Biochemist: Which surface of the bacterial toxin Y4kP does this nanobody cover? Here are the sequences, the toxin's possibly just one domain.

Target: MKIEWLPVAEKNRASQLAYVAERNLWAAIDMGDAIEAAVERLVEHPHIGRLGRREGTRELVVVGTPYVIAYRIESETVVILRLLHGAQRWPRRL

Starting binder: EVQLQASGGGLVQAGGSLRLSCAASGRISSILIVAWFRQAPGKEREFVTAIIWSSDLTSYTDSVKGRFTISRDNAKNTVYLEMNSLKPEDTAVYYCATVTKKPPAPHTDPEIYNYWGQGTQVTVSS

A model of the two together, with the target as the first chain:
């Protein structure tokens, strides 16, 4: 499977990592590694995420972090729609 | 295994600017963080700023926020420290350093850094 990040999802990732890095660079490294590991799991096993709140989407918890990847599967591509904090209110549209 | 070469120091008047460089060679793929430390006469070496090698994420000590900028040029394996609005209190020998293994200690602790460049003197006159 191939991975595609929507621009908004890349912005989610960058903003969250920058916020963490300001306070603790080791935590930012760990979070970046955890996100990358979660994405690698989707490359190999795209259906492991639970069915998402929006039809046609799936959600994968990023292990060891408070984050959830919202994504969909399009043909041979996993499209990363958002990277969201699990305690935050989910957007109505992905 | 990692060699660091720091340069760019000099004498500048207060309010002036300098740009320091830290060129990395050797096993650069193992670098996790590149940091700048400084040591003024009679004082302990103190953390200034750091950048995560792989993602350009940064951290700054409070006294330099808004005045100093750390950046990385991937093509040259070089980290830069752009110093603006310099003050006499910034006078120190500046060192770049890197860590290649995550230790159980904060990134601001100089003892965790296992590769150090030679210092470059920055002198800010009033």
């Amino acid at each position: 499977m191939k991975i595609e990040w929507l621009p908004v999802a890349e912005k989610n990732r960058a903003s969250q990592l920058a916020y963490v890095a300001e306070r603790n660079l080791w935590a930012a490294i760990d979070m970046g590694d955890a996100i990358e590991a979660a994405v690698e799991r989707l490359v190999e096993h795209p259906h492991i995420g639970r069915l998402g709140r929006r039809e046609g989407t799936r959600e994968l918890v990023v292990v060891g972090t408070p984050y959830v990847i919202a994504y969909r599967i399009e043909s041979e591509t996993v499209v990363i729609l958002r990277l969201l904090h699990g305690a935050q209110r989910w957007p109505r549209r992905l | 295994e990692v060699q660091l070469q720091a340069s760019g120091g000099g004498l500048v008047q207060a309010g002036g600017s300098l740009r320091l460089s830290c060129a990395a060679s050797g096993r650069i793929s193992s670098i996790l963080i590149v940091a700048w430390f400084r040591q003024a006469p009679g004082k302990e070496r103190e953390f200034v700023t750091a950048i995560i090698w792989s993602s350009d994420l940064t951290s700054y000590t409070d006294s330099v926020k808004g005045r100093f900028t750390i950046s990385r040029d991937n093509a040259k394996n070089t980290v830069y420290l752009e110093m603006n609005s310099l003050k006499p209190e910034d006078t120190a020998v500046y060192y770049c350093a890197t860590v290649t293994k995550k230790p159980p200690a904060p990134h601001t602790d100089p003892e965790i850094y296992n590769y150090w460049g030679q210092g470059t003197q920055v002198t800010v006159s009033s």

Structural biologist: A mostly helical stretch from Leu17 to Asp30, numbering each chain sequentially. Target Trp26 is surrounded by binder Leu32 and Ile33 from CDR1 and by several CDR3 residues. CDR2 lies against target Leu17, Ala18, Ala21, Leu25 and Ile29, while binder Lys65 and Lys102 form salt bridges with target Glu22 and Asp30. Structures and outcomes alike are computed, with binding judged by how a model scores the interface. Each design alters the binder and is compared with the baseline, the best so far.

Biochemist: What does tyrosine in place of Leu32 do?

Structural biologist: It is predicted to destabilize the complex. Leucine rests against target Trp26, but with tyrosine the model cannot place the binder reliably. The ring may be too bulky, though there are no dependable contacts to check that against.

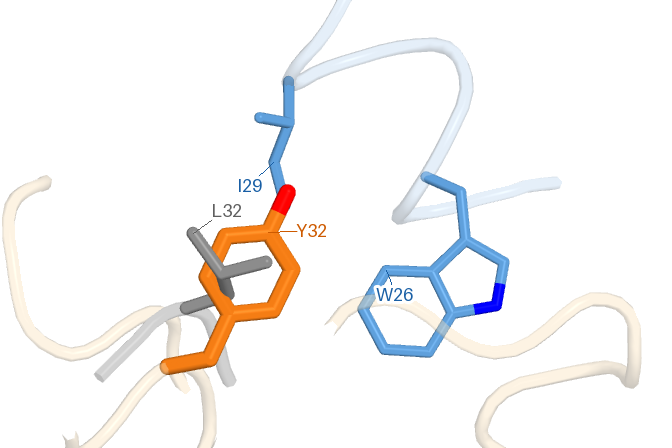
Tyrosine in place of Leu32 near target Trp26 and Ile29, with the old side chain gray, the new one orange and target residues blue. In every panel, a dashed line is a polar contact in that particular model; the discussion ignores those that don't recur across predictions.

Biochemist: And asparagine in place of Ile33, with methionine in place of Ala105?

Structural biologist: The pair is predicted to be tolerated, with no gain, so the baseline stays. The smaller, polar asparagine keeps target Trp26 but lets go of Leu25, as does binder Ser59. In CDR3, residue 105 still hydrogen bonds to Trp26, using backbone atoms that methionine shares with alanine.

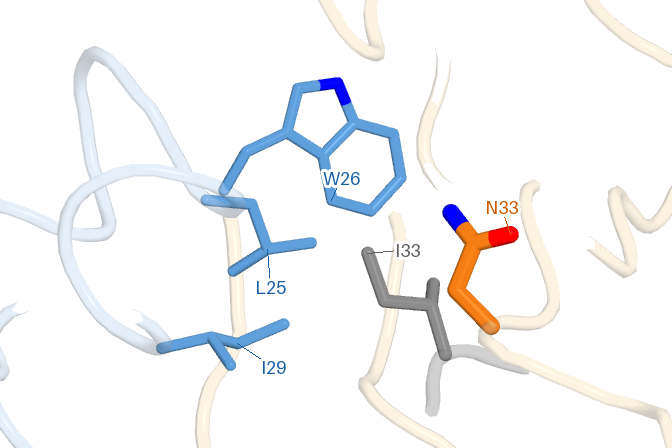
Asparagine in place of Ile33, with target Leu25, Trp26 and Ile29.

Biochemist: How about tryptophan in place of Leu32 and leucine in place of Lys102?

Structural biologist: Predicted binding is weaker, and no trustworthy binding geometry emerges. Both original residues touch target Trp26, and leucine has no charge to continue the lysine's salt bridge with Asp30. Either that or another large ring at 32 could be responsible.

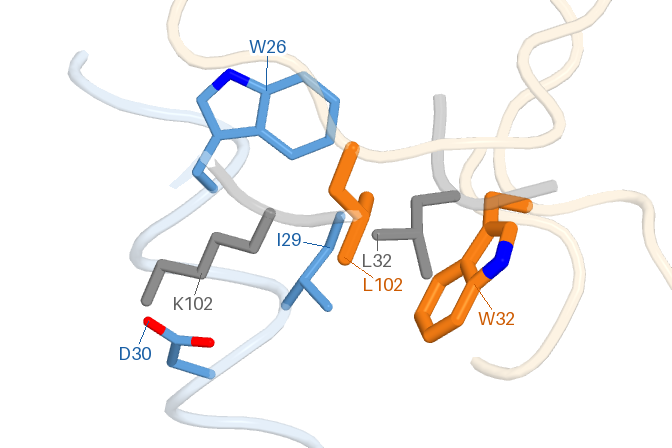
Tryptophan in place of Leu32 and leucine in place of Lys102, with target Trp26, Ile29 and Asp30.

Biochemist: What happens with tyrosine in place of Pro103?

Structural biologist: Predicted affinity rises, and this becomes the baseline. Proline sits against target Trp26 whereas tyrosine only grazes it, so the contacts do not explain the gain. Perhaps removing proline's backbone constraint lets CDR3 settle more comfortably.

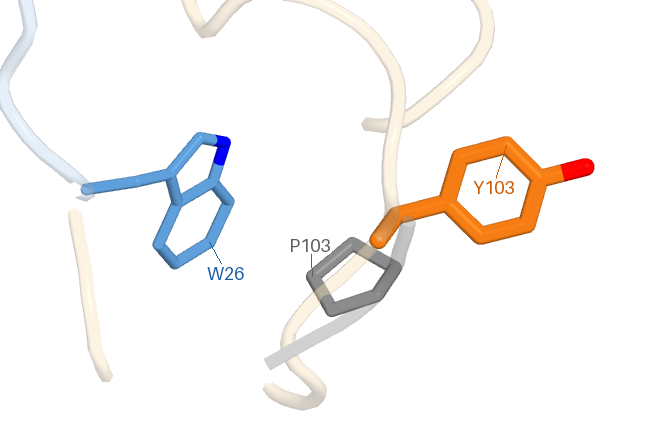
Tyrosine in place of Pro103, beside target Trp26.

Biochemist: Then isoleucine in place of Leu32, together with leucine in place of Ala105?

Structural biologist: That is predicted to stabilize the complex, and both join Tyr103 in the baseline. Residue 32 still lies against target Trp26, and 105 keeps its backbone hydrogen bond to it. These hydrophobic side chains may fit better around the indole ring, but the partners are unchanged and neither substitution can be credited alone.

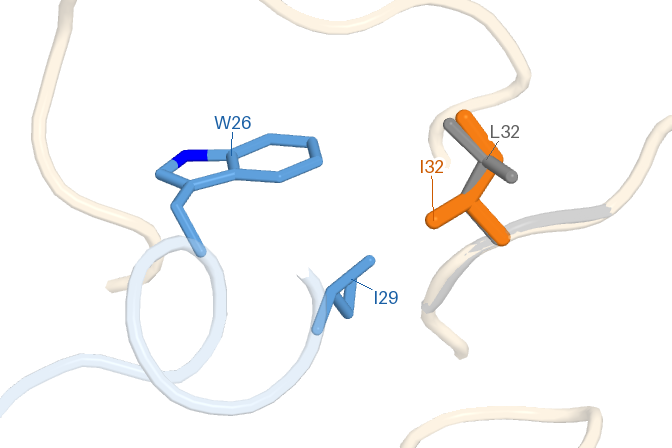
Isoleucine in place of Leu32, with target Trp26 and Ile29.

Biochemist: What of leucine in place of Ile52 and phenylalanine in place of Tyr103?

Structural biologist: The score is about level, so neither is kept. In CDR2, leucine covers target Leu25 and Ile29 as isoleucine does, and phenylalanine skims Trp26 like tyrosine, suggesting that the hydroxyl matters little. Binder Ile33 loses a contact with target Ile29 that it makes in this baseline, at no evident cost.

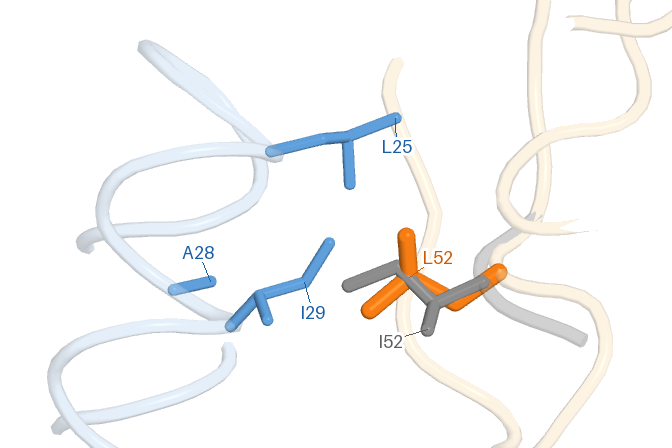
Leucine in place of Ile52, with target Leu25, Ala28 and Ile29.

Biochemist: Suppose we have tyrosine in place of Ile33 and histidine in place of Thr58.

Structural biologist: That is predicted to be severely damaging. Tyrosine retains target Leu25, Trp26 and Ile29, and CDR2 residue 58 stays on the fringe of Ala21, Glu22 and Leu25. The change appears in CDR3: the backbone hydrogen bond to Trp26 passes from Leu105 to Tyr103, and binder Ile112 loses hold of that tryptophan. Crowding by the new ring at 33 is plausible, although this pair cannot establish it.

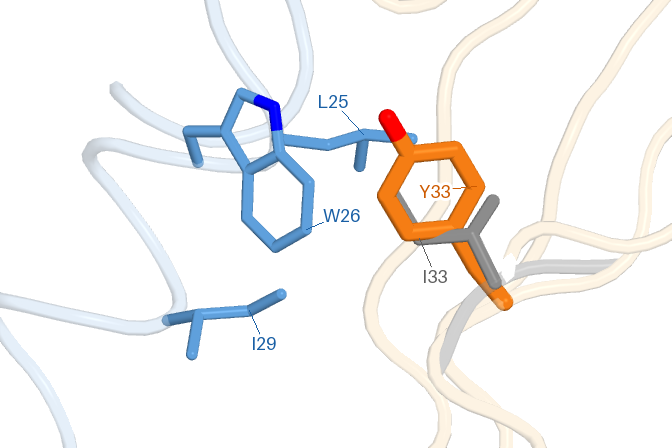
Tyrosine in place of Ile33, with target Leu25, Trp26 and Ile29.

Biochemist: And valine in place of Leu57, with glutamine in place of His107?

Structural biologist: Predicted affinity falls sharply. In CDR2, leucine spans target Leu17, Ala18 and Ala21, but the shorter valine reaches only Leu17. In CDR3, glutamine preserves histidine's contact and hydrogen bond with target Leu25 and adds a bond to the Ala21 backbone, while giving up Asn24. Binder Tyr103 gains a backbone bond to Trp26, and Ser59 loses its bond to the Glu22 backbone. The new hydrogen bonds apparently fail to offset the losses.

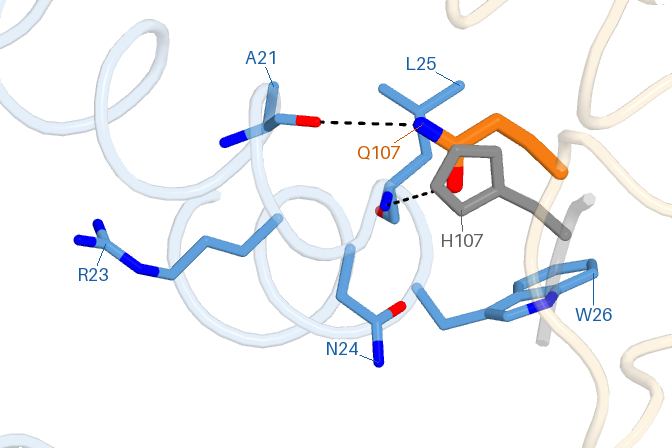
Glutamine in place of His107, with target Ala21, Asn24, Leu25 and Trp26.

Biochemist: What about arginine in place of Lys102 and serine in place of Tyr103?

Structural biologist: Together they are predicted to be advantageous, and they enter the baseline alongside Ile32 and Leu105. Arginine maintains the contact with target Trp26 and the salt bridge to Asp30, and its flat, charged end may suit an indole and a carboxylate especially well. Serine brushes Trp26 as tyrosine does, while binder Ile33 slips off target Ile29. The contacts do not reveal which substitution helps.

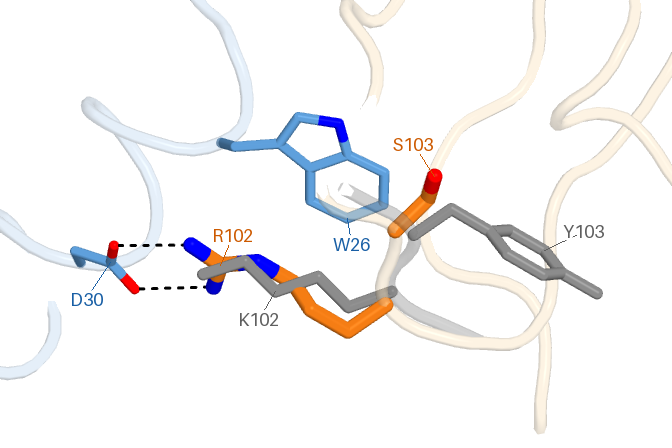
Arginine in place of Lys102 and serine in place of Tyr103, with target Trp26 and Asp30.

Biochemist: How does the binder take proline in place of Ala50 and threonine in place of Ser103?

Structural biologist: The design is far inferior by the score. Both make fuller contact than their predecessors, CDR2 residue 50 with target Leu25 and residue 103 with Trp26. However, binder Ser59 loses Leu25 and its hydrogen bond to Glu22, and Ile112 loses Trp26. Proline lacks a backbone amide hydrogen and could distort this strand, though threonine may share the blame.

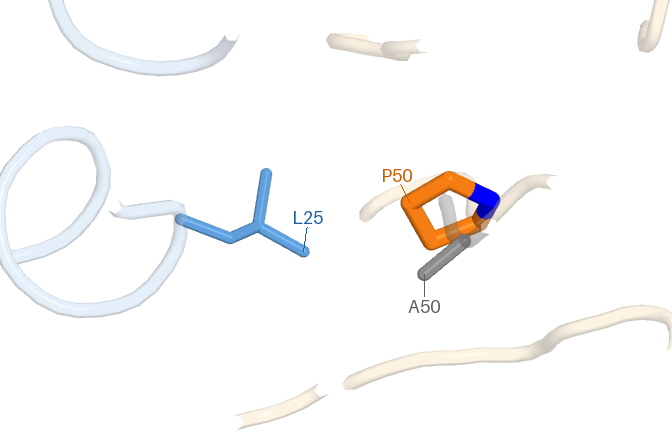
Proline in place of Ala50, beside target Leu25.

Biochemist: And lysine in place of Ser54?

Structural biologist: Predicted binding is essentially unchanged, and serine stays. Neither residue at this CDR2 position touches the target consistently, so the added charge seems to have no partner.

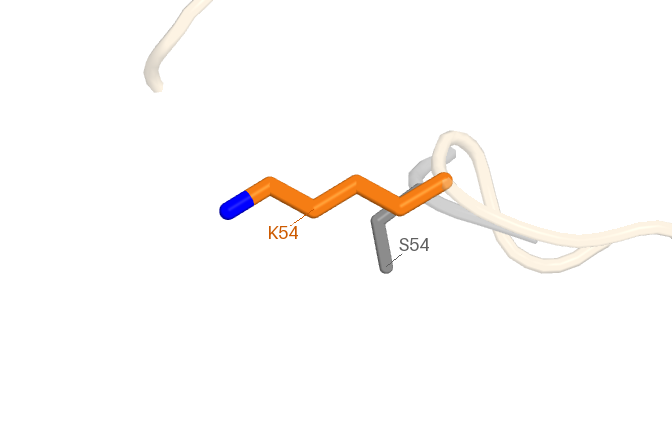
Lysine in place of Ser54, with no target residue close enough to draw.

Biochemist: What does serine in place of Asp109 do?

Structural biologist: It is predicted to be neutral and is not carried forward. This part of CDR3 makes no lasting target contact with either side chain, so removing the charge costs no salt bridge to the toxin.

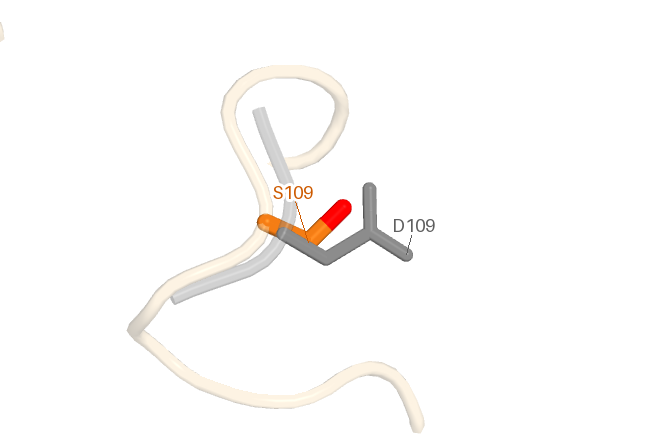
Serine in place of Asp109, with no target residue near enough to show.

Biochemist: And serine in place of Ile32?

Structural biologist: Predicted affinity drops. Isoleucine presses against target Trp26, while the small, polar serine only skirts Trp26 and Ile29. Taken with the aromatic variants, this suggests that the site wants a medium-sized aliphatic group, enough to cover the indole without crowding it.

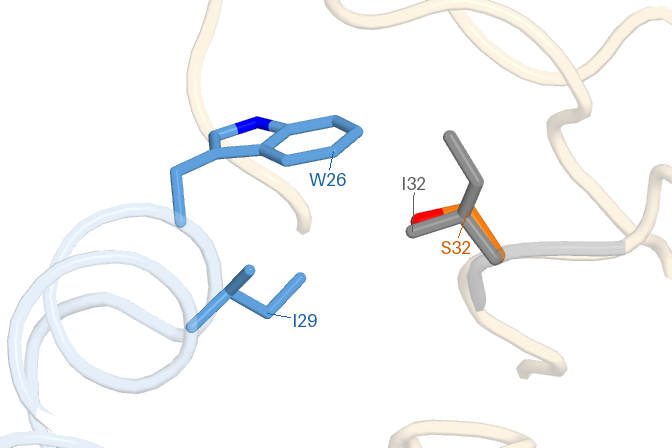
Serine in place of Ile32, with target Trp26 and Ile29.

Biochemist: What about tyrosine in place of Ile33 on its own?

Structural biologist: It is predicted to destabilize the complex greatly. Tyrosine still meets target Leu25 and Trp26, but again the backbone hydrogen bond to Trp26 shifts from binder residue 105 to 103, and Ile112 loses its contact. So tyrosine suffices for that rearrangement, without histidine at 58. Since the design with asparagine holds level, I infer that bulk is the difficulty.

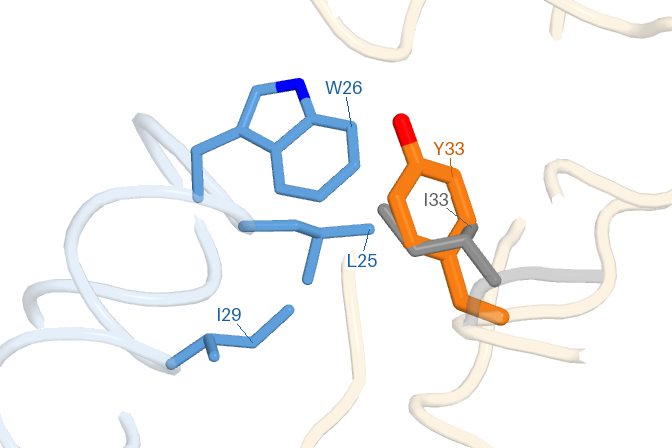
Tyrosine alone in place of Ile33, with target Leu25, Trp26 and Ile29.

Biochemist: And isoleucine in place of Leu57?

Structural biologist: Predicted binding is much weaker. In this baseline leucine touches target Leu17 and Ala21, and isoleucine keeps only Leu17. Binder Ser59 also loses both its packing and its hydrogen bond with Glu22. The pattern resembles the valine design, and both residues branch right next to the backbone. Leucine branches one carbon further out, which probably fits the helix surface better.

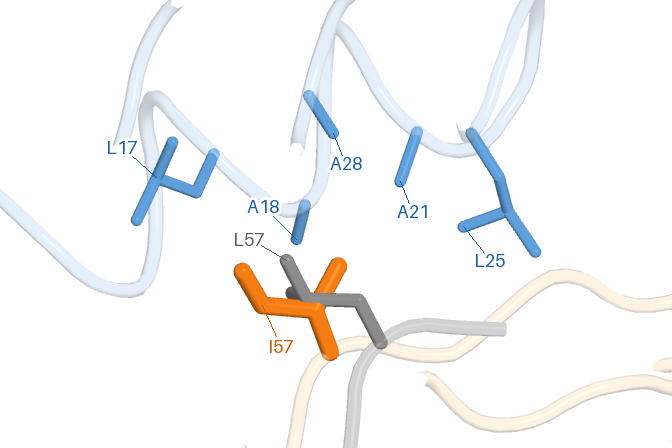
Isoleucine in place of Leu57, with target Leu17, Ala18, Ala21 and Leu25.

Biochemist: What comes of threonine in place of Ser30, combined with serine in place of Asp109?

Structural biologist: Predicted affinity hardly moves, and the baseline stands. Neither binder position, one in CDR1 and one in CDR3, engages the target steadily before or after.

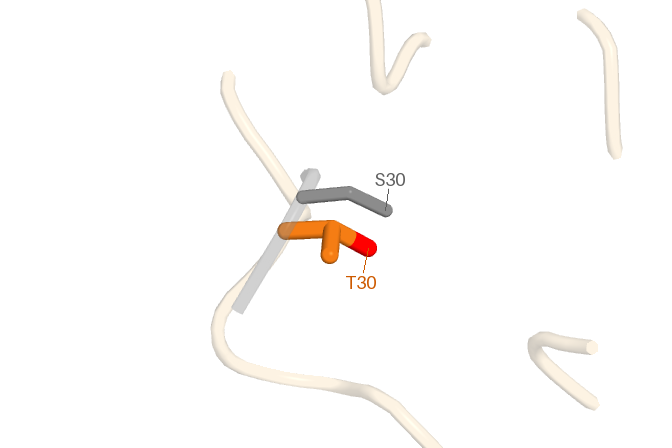
Threonine in place of Ser30, with no target residue within drawing range.

Biochemist: And glutamate in place of Pro110, with arginine in place of Glu111?

Structural biologist: They are predicted to be tolerated but bring no advantage, so they are left out. Removing a proline and reversing a charge are substantial changes, yet these CDR3 positions remain without a regular partner on the target.

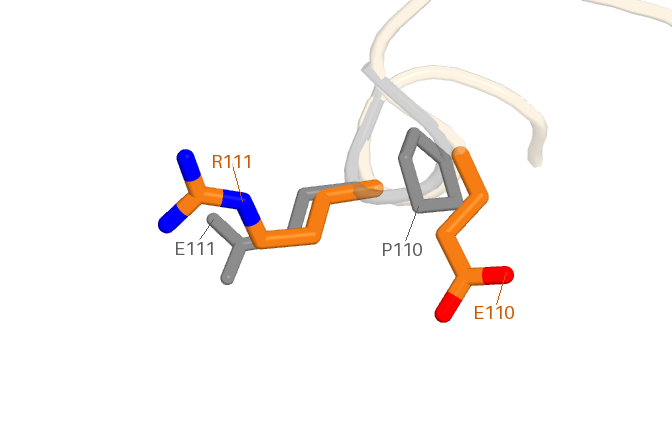
Glutamate in place of Pro110 and arginine in place of Glu111, with no target residue close enough to appear.

Biochemist: How about arginine in place of Ser103 and methionine in place of Leu105?

Structural biologist: The design is comparable by the score, leaving the baseline as it is. Arginine only glances off target Trp26, like serine, and methionine keeps the hydrogen bond to it. A marginal contact and a bond made through the backbone presumably leave latitude for different side chains.

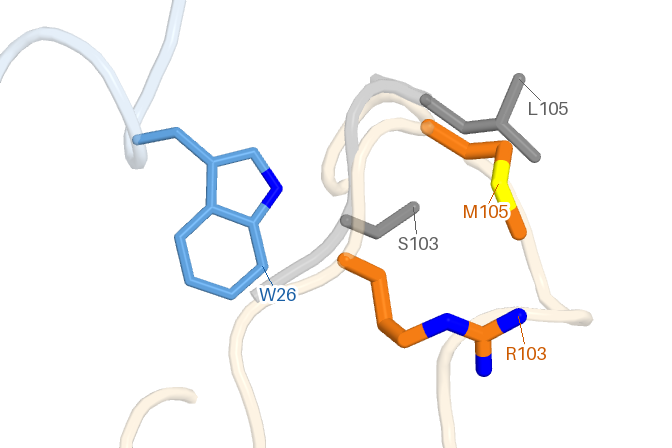
Arginine in place of Ser103 and methionine in place of Leu105, beside target Trp26.

Biochemist: And methionine in place of Ile52, with valine in place of Thr58?

Structural biologist: That pair is predicted to be highly damaging. Methionine still lies against target Leu25 and Ile29, and valine, like threonine, makes only slight contact with Ala21, Glu22 and Leu25. The contacts offer no explanation, and the two substitutions cannot be separated.

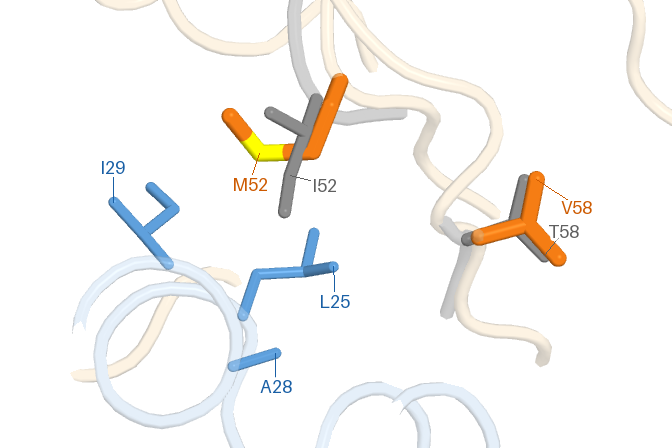
Methionine in place of Ile52 and valine in place of Thr58, with target Leu25, Ala28 and Ile29.

Biochemist: Which design comes out best overall?

Structural biologist: The one with isoleucine in place of Leu32, arginine in place of Lys102, serine in place of Pro103 and leucine in place of Ala105. Its predicted binding is far stronger than the starting binder's, although the modelled interface carries only moderate confidence.

Final binder: EVQLQASGGGLVQAGGSLRLSCAASGRISSIIIVAWFRQAPGKEREFVTAIIWSSDLTSYTDSVKGRFTISRDNAKNTVYLEMNSLKPEDTAVYYCATVTKRSPLPHTDPEIYNYWGQGTQVTVSS

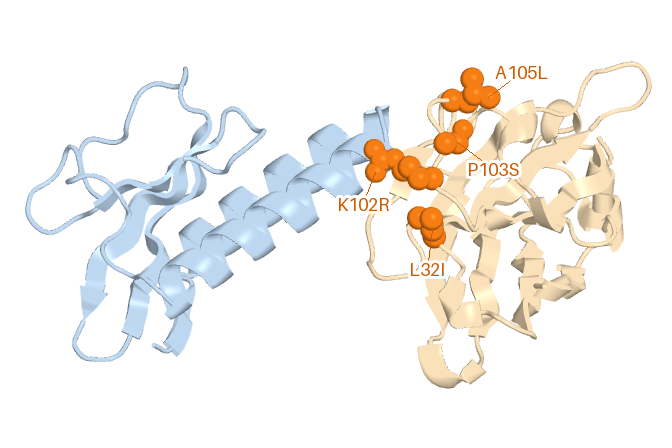
The whole final complex, with the target pale blue, the binder pale orange and side chains that differ from the start as orange spheres.

Biochemist: So what does this target want from a binder?

Structural biologist: The predictions favor a close, largely hydrophobic fit around target Trp26 and Leu25. Binder Ile32, Ile33, Val99 and Ile112 surround the tryptophan, and the backbone at 105 hydrogen bonds to it, with some freedom of side chain. Position 102 favors a long, positive residue reaching target Asp30, here arginine. Its neighbor 103 accepts varied side chains, and tyrosine there is superior to proline by the score.

Along the helix, they favor leucine specifically at 57, against target Leu17 and Ala21, and isoleucine or leucine at 52, over Leu25 and Ile29. Binder His107 hydrogen bonds to the Leu25 backbone, while Ser59 and Lys65 hold Glu22, though none of those three is varied alone.

They disfavor aromatic rings or serine at 32, tyrosine at 33, and branching next to the backbone at 57. Proline at 50, histidine or valine at 58, methionine at 52, leucine at 102 and glutamine at 107 are suspect, but each appears only in a pair. The substitutions at binder positions 30, 54 and 109 to 111, away from the interface, offer no predicted gain.